# Reshaping an antibody interface against a Bacteroidota carrier domain-containing protein

The target is a carrier domain-containing protein from a Bacteroidota bacterium, or possibly one domain of it: MKAVDPVEFINHIRELLELEDSVEINLDSKHSDIEEWDSLVVLSFMAMVKEEYGVEIGGEDVRKATTLRHFYELISHKPLVNIEKK

The starting binder is an antibody Fv: VH: EVQLVESGGGLVQPGGSLRLSCAASGFIFRIRRLHWVRQAPGKGLEWVAGIRLFRGKTYYADSVKGRFTISADTSKNTAYLQMNSLRAEDTAVYYCARDTFPHRFVFDYWGQGTLVTVSS VL: DIQMTQSPSSLSASVGDRVTITCRASQDIGYYVAWYQQKPGKAPKLLISWKGRLESGVPSRFSGSGSGTDFTLTISSLQPEDFATYYCQQYVNPPATFGQGTKVEIK

Here is the predicted structure of the unmutated complex.
């Protein structure tokens, strides 16, 4: 298991989505409730996870997850992969 | 291989216009942010404009706001900088740059640059 | 706008020397500093970003430290290929702003 800081994880998502400060998200947030969460955002999220955490997640992982906590836990337990390009 | 190739630079008189292009390859274009960063001869770096390609959010430096427009054609993997009302102080090499995930405004890949000269 | 002030503006050093370049932000920027290397006639190359993270392919002799307002780029043992101009840059808020550059010359 790798140490993933949950506060930094949420902040990375906020930065990826460029959310206004007034928009609240946390680990209990459902990605389906995030208006900006569409197929392009999913691709961006998968790329960010690989670049930042060295973990590959796929469409099946995304379909199974309902909350940001599920992604956080998935990333914390998945084996690292080689990051070839940035 | 990530590549960014700028074109469209040249000599133009004050008050004139130019359009710069940045052709991108080697990455999924529409999920990234692209930027223009300029460098006047013998001077440092100045960020000019940026675009978030998904949903088209744009950013401008105060020095160019109202005169420059950044845009993109995702079908061509190309970003553009339309420069109007050009001034001598706009003379610079203009670089196209990609920013990183998750942090915006950190530029991990750069083109070779295209020179814009504004003089009478 | 956040101003980034580099010191020194230029320096001369020998191969094998430890080189230190500093950068000061006009306000607290946390860890949101990046460092670039630029050789004559070439585009800048990203070396270091958030919390001193070294970019892929950048030699381990490069390191970044600091937080808040004071930041340092260190080259532990200067090599001939390190002759370049170095820029710091904040990215906490737009507009992204760069220091004025530090030219490193080999004696």

The site is mostly helical. Target L16, L17, L40, L43, A47 and M48 offer hydrophobic surface, alongside H12 and the acidic E8, E15, E18, E36, E51 and E52. The antibody meets it with all three heavy CDRs and with CDR-L1 and CDR-L2.

Binder residues are labelled heavy or light, and numbering is sequential along each chain. All structures and binding effects here are computed, and none is measured. Each mutant is built on the best design so far, the incumbent, and compared with it.

## Heavy P to S at position 102

Changing heavy P to S at position 102, in CDR-H3, is expected to enhance affinity. The proline rests against target H12, M48 and E52. Serine stays against H12 and E52 and adds hydrogen bonds, from its backbone to target H12 and E51 and from its hydroxyl to E51 and E52. Proline has no hydrogen to donate, so serine plausibly suits this acidic corner better. Heavy R104 also gains a salt bridge to target E15, and the mutant becomes the incumbent.

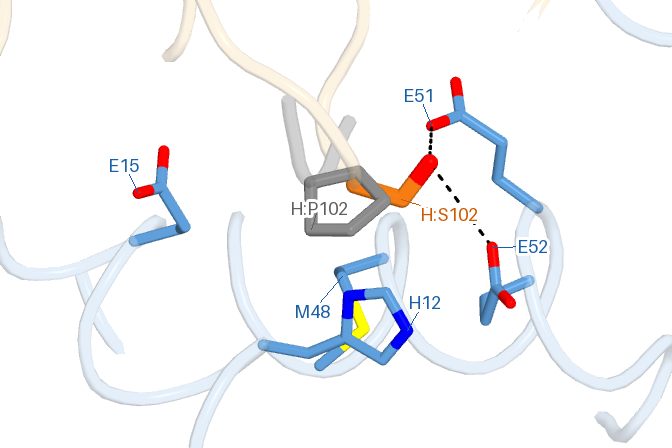
Heavy P to S at position 102, with the old side chain gray, the new one orange, and target H12, E15, M48, E51 and E52 blue. Only one of the repeated predictions is pictured each time, with dashes for its possible hydrogen bonds; the description keeps to bonds found in a majority of the models.

## Heavy R to S at position 55 and F to H at position 101

With heavy R to S at position 55 and F to H at position 101, predicted affinity is about the same. In CDR-H2, serine gives up the arginine's links to target D38 and the E36 backbone. In CDR-H3, histidine reproduces the phenylalanine's contacts with target A47, M48 and E51. Salt bridges from heavy R33 to target E18 and heavy R104 to target E15 also go, with no evident net cost. The incumbent stays.

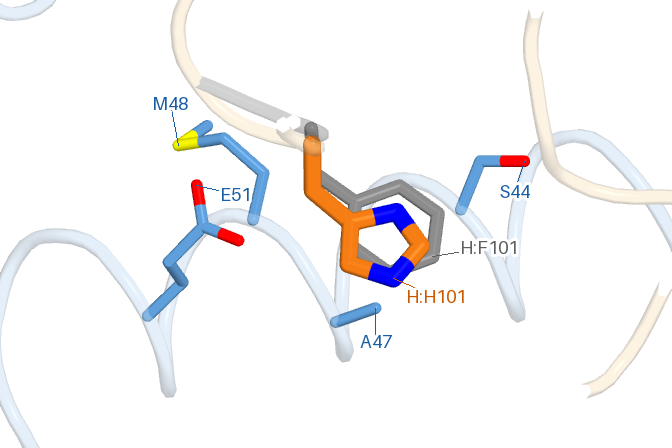
Heavy F to H at position 101, beside target S44, A47, M48 and E51.

## Heavy F to L at position 101

Predicted affinity increases with heavy F to L at position 101. Leucine keeps the packing against target A47 and M48 and the backbone hydrogen bond to E51, but its side chain now lies against target L16 instead of E51. A branched aliphatic group may fit this hydrophobic patch better than a flat ring. Heavy R98 also picks up a salt bridge to target E51. The leucine is carried forward.

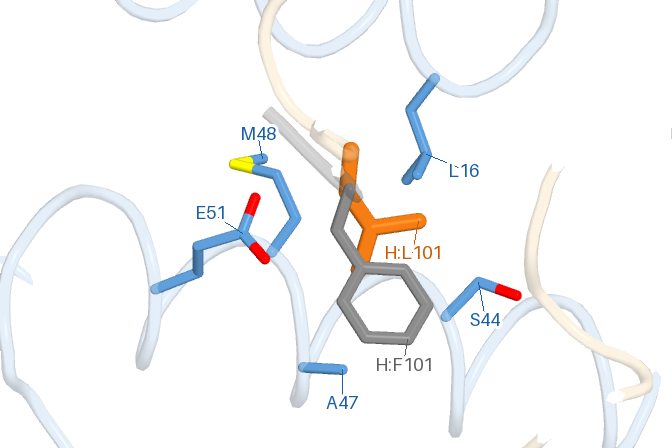
Heavy F to L at position 101, among target L16, S44, A47, M48 and E51.

## Heavy R to E at position 104

The change of heavy R to E at position 104, in CDR-H3, is computed to be strongly unfavorable. Arginine pairs with target E15 and E18, whereas glutamate loses those salt bridges and puts a negative charge near E15. Heavy R33 and Y59 also lose their bonds to target E18. Repulsion in place of attraction is the likely cause, and the arginine stays.

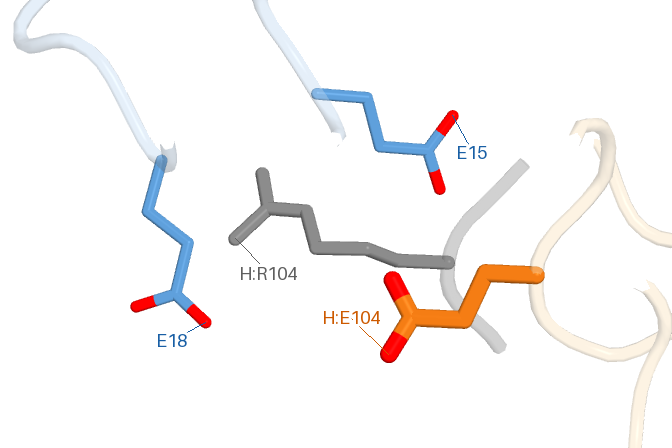
Heavy R to E at position 104, with target E15 and E18.

## Heavy S to Q at position 102

A mutant with heavy S to Q at position 102 is much less likely to bind, by the model. Glutamine retains the hydrogen bonds to target H12 and E52, though it no longer packs against E52, and heavy L101 loses its backbone bond to target E51. The longer side chain may strain the loop, but these modest differences do not fully explain so large a drop. Serine is kept.

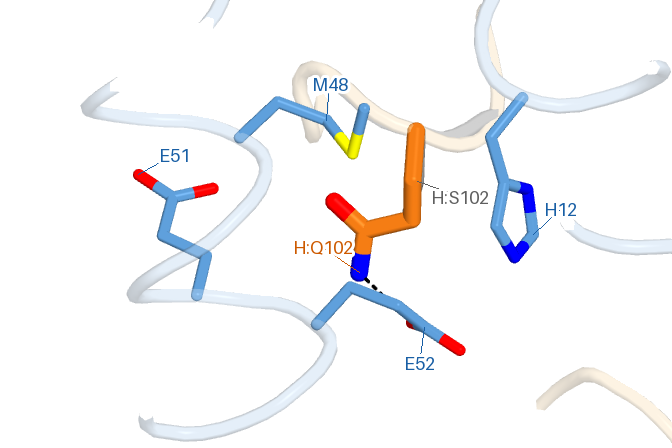
Heavy S to Q at position 102, near target H12, M48, E51 and E52.

## Heavy R to S at position 33 and R to Y at position 52

Together, heavy R to S at position 33 and R to Y at position 52 are expected to reduce affinity sharply. In the incumbent these arginines, from CDR-H1 and CDR-H2, form salt bridges with target E18, and heavy R52 also bonds to the target L17 backbone. The mutant cannot be placed reliably on the target, so its contacts are unknown and neither change can be singled out. The pair is dropped.

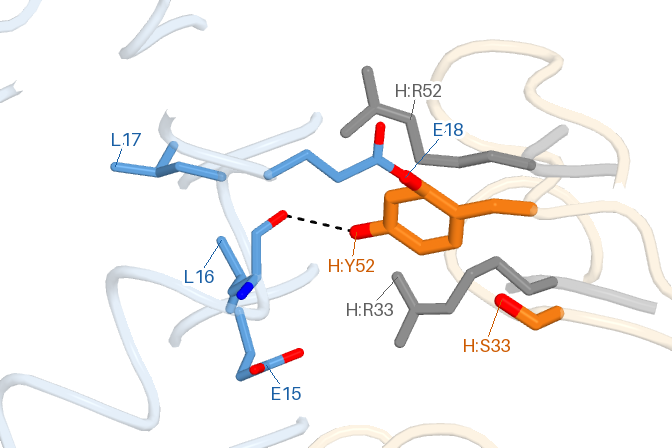
Heavy R to Y at position 52 and R to S at position 33, with target E15, L16, L17 and E18.

## Heavy S to D at position 102

With heavy S to D at position 102, predicted affinity decreases steeply. No dependable bound structure emerges, so any explanation rests on the incumbent. There, serine hydrogen-bonds to target E52, with E51 nearby, and aspartate would presumably be repelled by those carboxylates. The incumbent is unchanged.

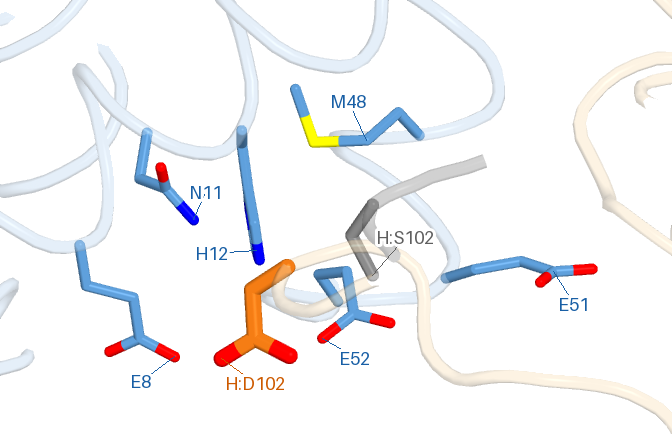
Heavy S to D at position 102, with target E8, N11, H12, M48, E51 and E52.

## Heavy R to V at position 55 and light R to W at position 53

Combining heavy R to V at position 55 with light R to W at position 53 is computed to be unfavorable. Heavy R55 pairs with target E35 in this incumbent, while valine finds no lasting partner. In CDR-L2, tryptophan trades a salt bridge with target E52 for packing against target K2. Removing positive charge from an acidic interface may account for the loss, though each change's share is unknown. Neither is kept.

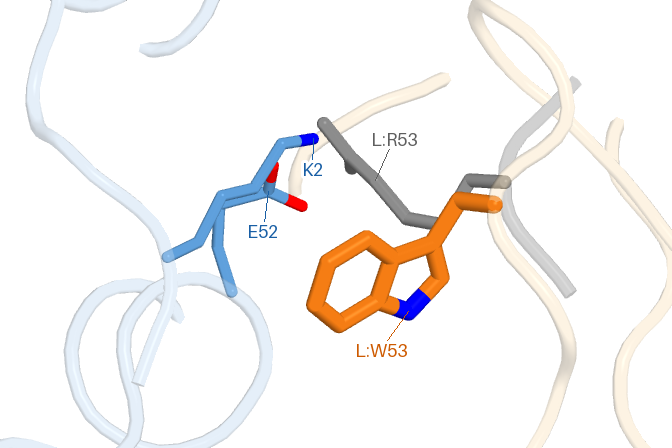
Light R to W at position 53, with target K2 and E52.

## Heavy S to V at position 102

Changing heavy S to V at position 102 makes the antibody less likely to bind, by the model. Valine still touches target H12, M48 and E52, but the hydrogen bonds to H12 and E52 disappear, as do the links from heavy R98 and L101 to target E51. Serine stays. Taken with proline, glutamine and aspartate, this suggests that the position needs a small, neutral hydrogen-bond donor.

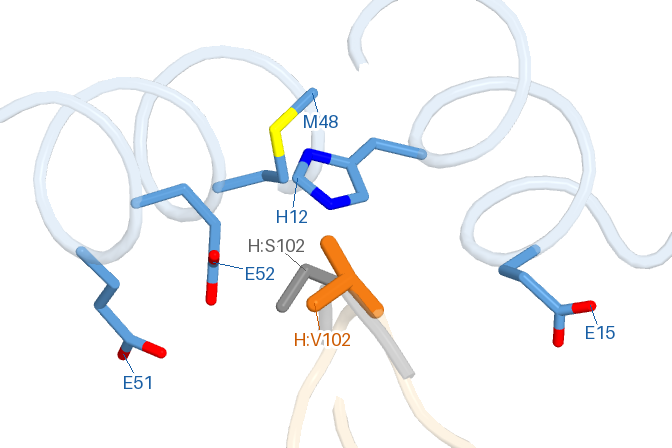
Heavy S to V at position 102, beside target H12, E15, M48, E51 and E52.

## Heavy R to G at position 33

Predicted affinity decreases with heavy R to G at position 33. Glycine has no side chain to replace the salt bridge with target E18, which also loses its hydrogen bond from heavy Y59 and its packing with heavy R104. The arginine may help organize these neighbors, and glycine may loosen CDR-H1 as well. The incumbent holds.

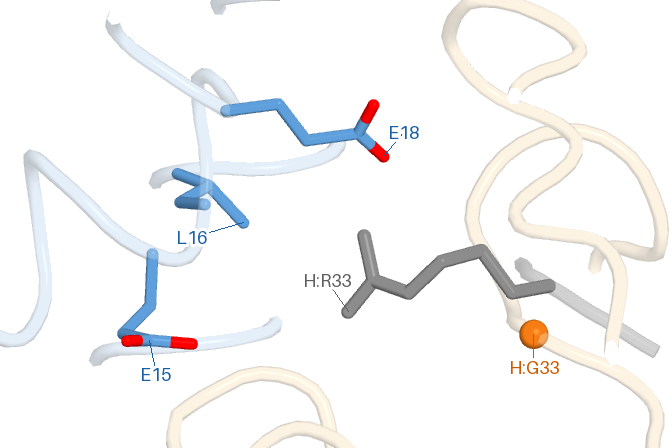
Heavy R to G at position 33, with target E15, L16 and E18.

## Heavy H to D at position 103

The change of heavy H to D at position 103, in CDR-H3, is expected to reduce affinity. Histidine lies against target H12, whereas aspartate loses that contact and sits close to target E52. Repulsion between the acids is a reasonable explanation, and histidine is retained.

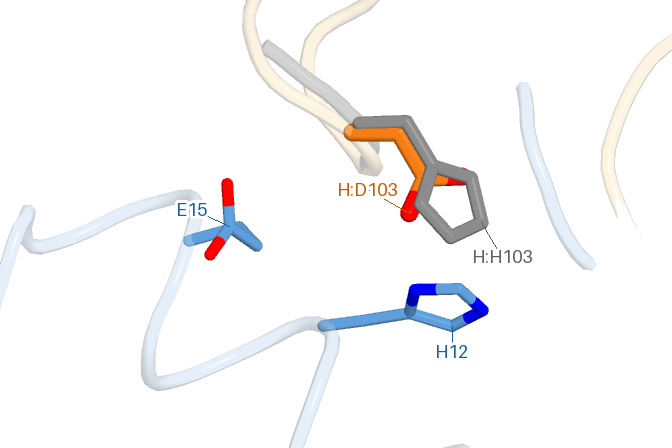
Heavy H to D at position 103, near target H12 and E15.

## Heavy I to L at position 31 and R to N at position 52

With heavy I to L at position 31 and R to N at position 52, the antibody is more likely to bind, by the model. In CDR-H1, leucine keeps contact with target L43 but leaves S44. Asparagine hydrogen-bonds to target E18, replacing the arginine's salt bridge, and gives up the bond to the target L17 backbone.

Heavy R33 also loses its salt bridge to target E18, but heavy F54 now settles against target L16 and S44. A shorter residue at heavy position 52 may let CDR-H2 seat that ring more closely. Both changes enter the incumbent, and this mutant alone cannot separate their effects.

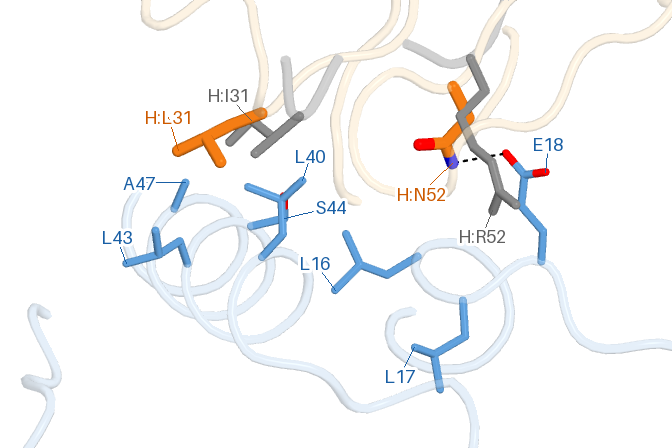
Heavy I to L at position 31 and R to N at position 52, with target L16, L17, E18, L40, L43, S44 and A47.

## Heavy R to Y at position 32

Changing heavy R to Y at position 32, in CDR-H1, is computed to be roughly neutral. Tyrosine replaces the salt bridge to target E51 with a hydrogen bond and packing against the same residue. Heavy R33 regains its bridge to target E18, while heavy L101 loses its backbone bond to target E51. These exchanges appear to cancel, and the incumbent stays.

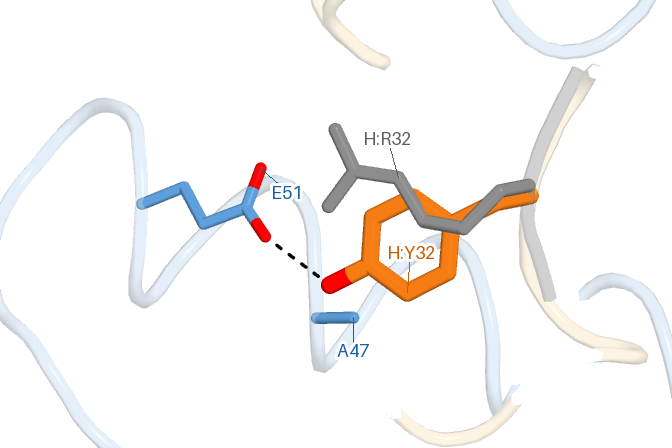
Heavy R to Y at position 32, beside target A47 and E51.

## Heavy L to I at position 53 and R to E at position 104

Predicted affinity decreases greatly when heavy L to I at position 53 accompanies heavy R to E at position 104. Heavy L53 only grazes target L40, and isoleucine makes no persistent contact. Glutamate keeps the backbone bond to target E15 but loses the salt bridges and brings its charge up against target E18. Since this charge reversal was very costly alone, it probably dominates here too. Neither change is kept.

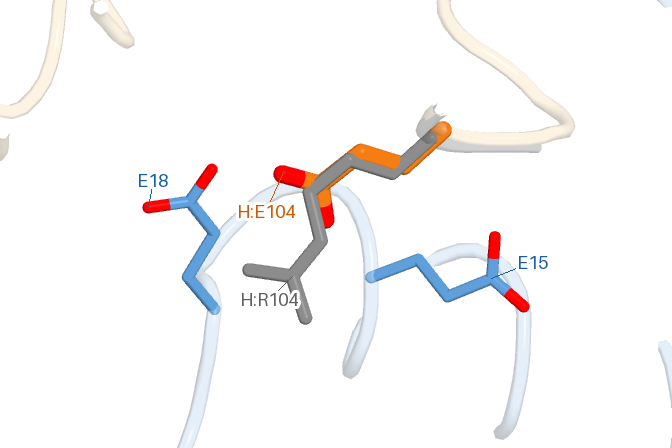
Heavy R to E at position 104, shown with target E15 and E18.

## Heavy N to R at position 52

The reversion of heavy N to R at position 52 is expected to reduce affinity greatly. Salt bridges to target E18 return from heavy R33, R52 and K57, yet heavy F54 leaves target L16 and S44, and heavy R55 loses its bond to the target L17 backbone. Because heavy L31 remains, this mutant isolates the value of asparagine in this background. The ring's packing seems to outweigh extra charge around one glutamate, and asparagine stays.

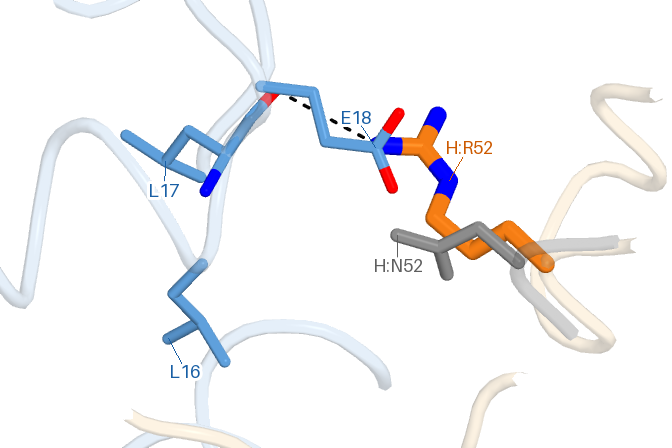
Heavy N to R at position 52, with target L16, L17 and E18.

## Heavy R to I at position 55

A mutant with heavy R to I at position 55 is about as likely to bind as the incumbent, by the model. Arginine bonds to the target L17 backbone and touches E36, while isoleucine rests on target L17 and E18. The arginine's partners shift between designs, which suggests that none is essential. The change is not adopted.

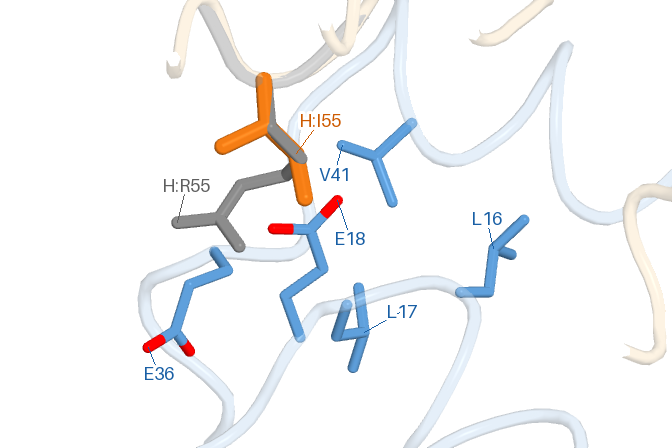
Heavy R to I at position 55, among target L16, L17, E18, E36 and V41.

## Light Y to R at position 32

Changing light Y to R at position 32, in CDR-L1, leaves predicted affinity essentially level. Tyrosine only brushes target N11, whereas arginine forms a salt bridge with target E15. Heavy R104 already pairs with that glutamate, which may be why the new charge adds little. The incumbent stands.

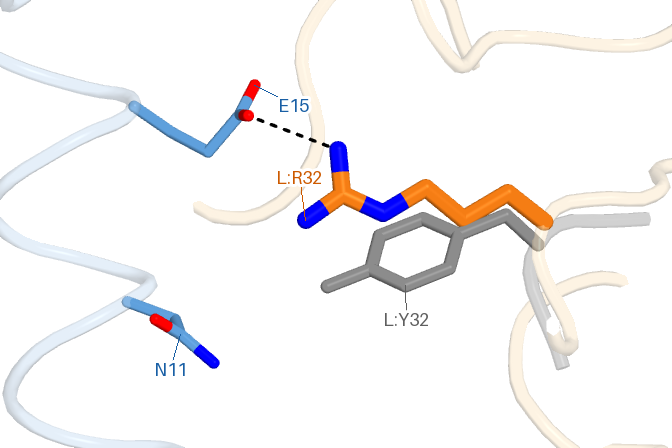
Light Y to R at position 32, near target N11 and E15.

## The resulting design and what the target wants

The best design carries four heavy chain changes: I to L at position 31, R to N at position 52, F to L at position 101 and P to S at position 102. Its predicted affinity is far higher than that of the starting antibody, and its interface is modelled with confidence.

Its sequence is: VH: EVQLVESGGGLVQPGGSLRLSCAASGFIFRLRRLHWVRQAPGKGLEWVAGINLFRGKTYYADSVKGRFTISADTSKNTAYLQMNSLRAEDTAVYYCARDTLSHRFVFDYWGQGTLVTVSS VL: DIQMTQSPSSLSASVGDRVTITCRASQDIGYYVAWYQQKPGKAPKLLISWKGRLESGVPSRFSGSGSGTDFTLTISSLQPEDFATYYCQQYVNPPATFGQGTKVEIK

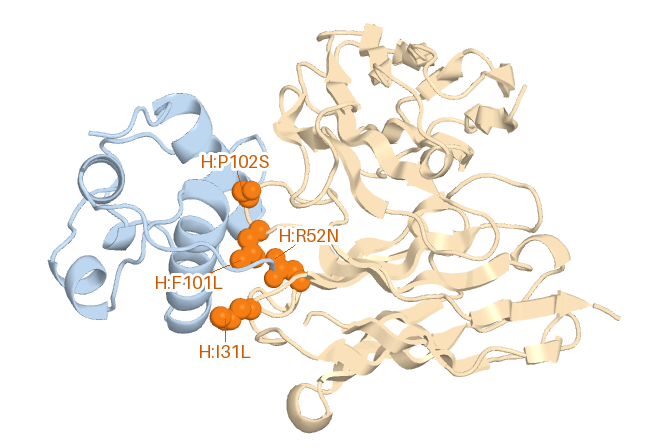
The whole final complex, with the target pale blue, the binder pale orange and the side chains that differ from the start as orange spheres.

The predictions favor a CDR-H3 matched closely to the surface beneath it. Heavy position 101 does best with leucine against target L16, A47 and M48. Heavy position 102 favors a small, neutral serine bonding to target H12 and E52, heavy 103 a histidine against target H12, and heavy 104 an arginine spanning target E15 and E18.

In CDR-H2, they favor a compact, polar asparagine at heavy position 52, with heavy F54 lying against target L16, L40 and S44. Around this core, light K51 and R53 pair with target E8 and E52, though neither is tested alone. Heavy positions 32 and 55 and light position 32 appear more tolerant, and heavy L31 has no demonstrated benefit of its own.

The predictions argue against acidic side chains at heavy positions 102 to 104, larger or nonpolar residues at heavy 102, and glycine at heavy 33. Extra salt bridges are not automatically rewarded, even on this acidic surface. Positive charge appears most useful where it meets a target glutamate without disturbing the hydrophobic packing beside it.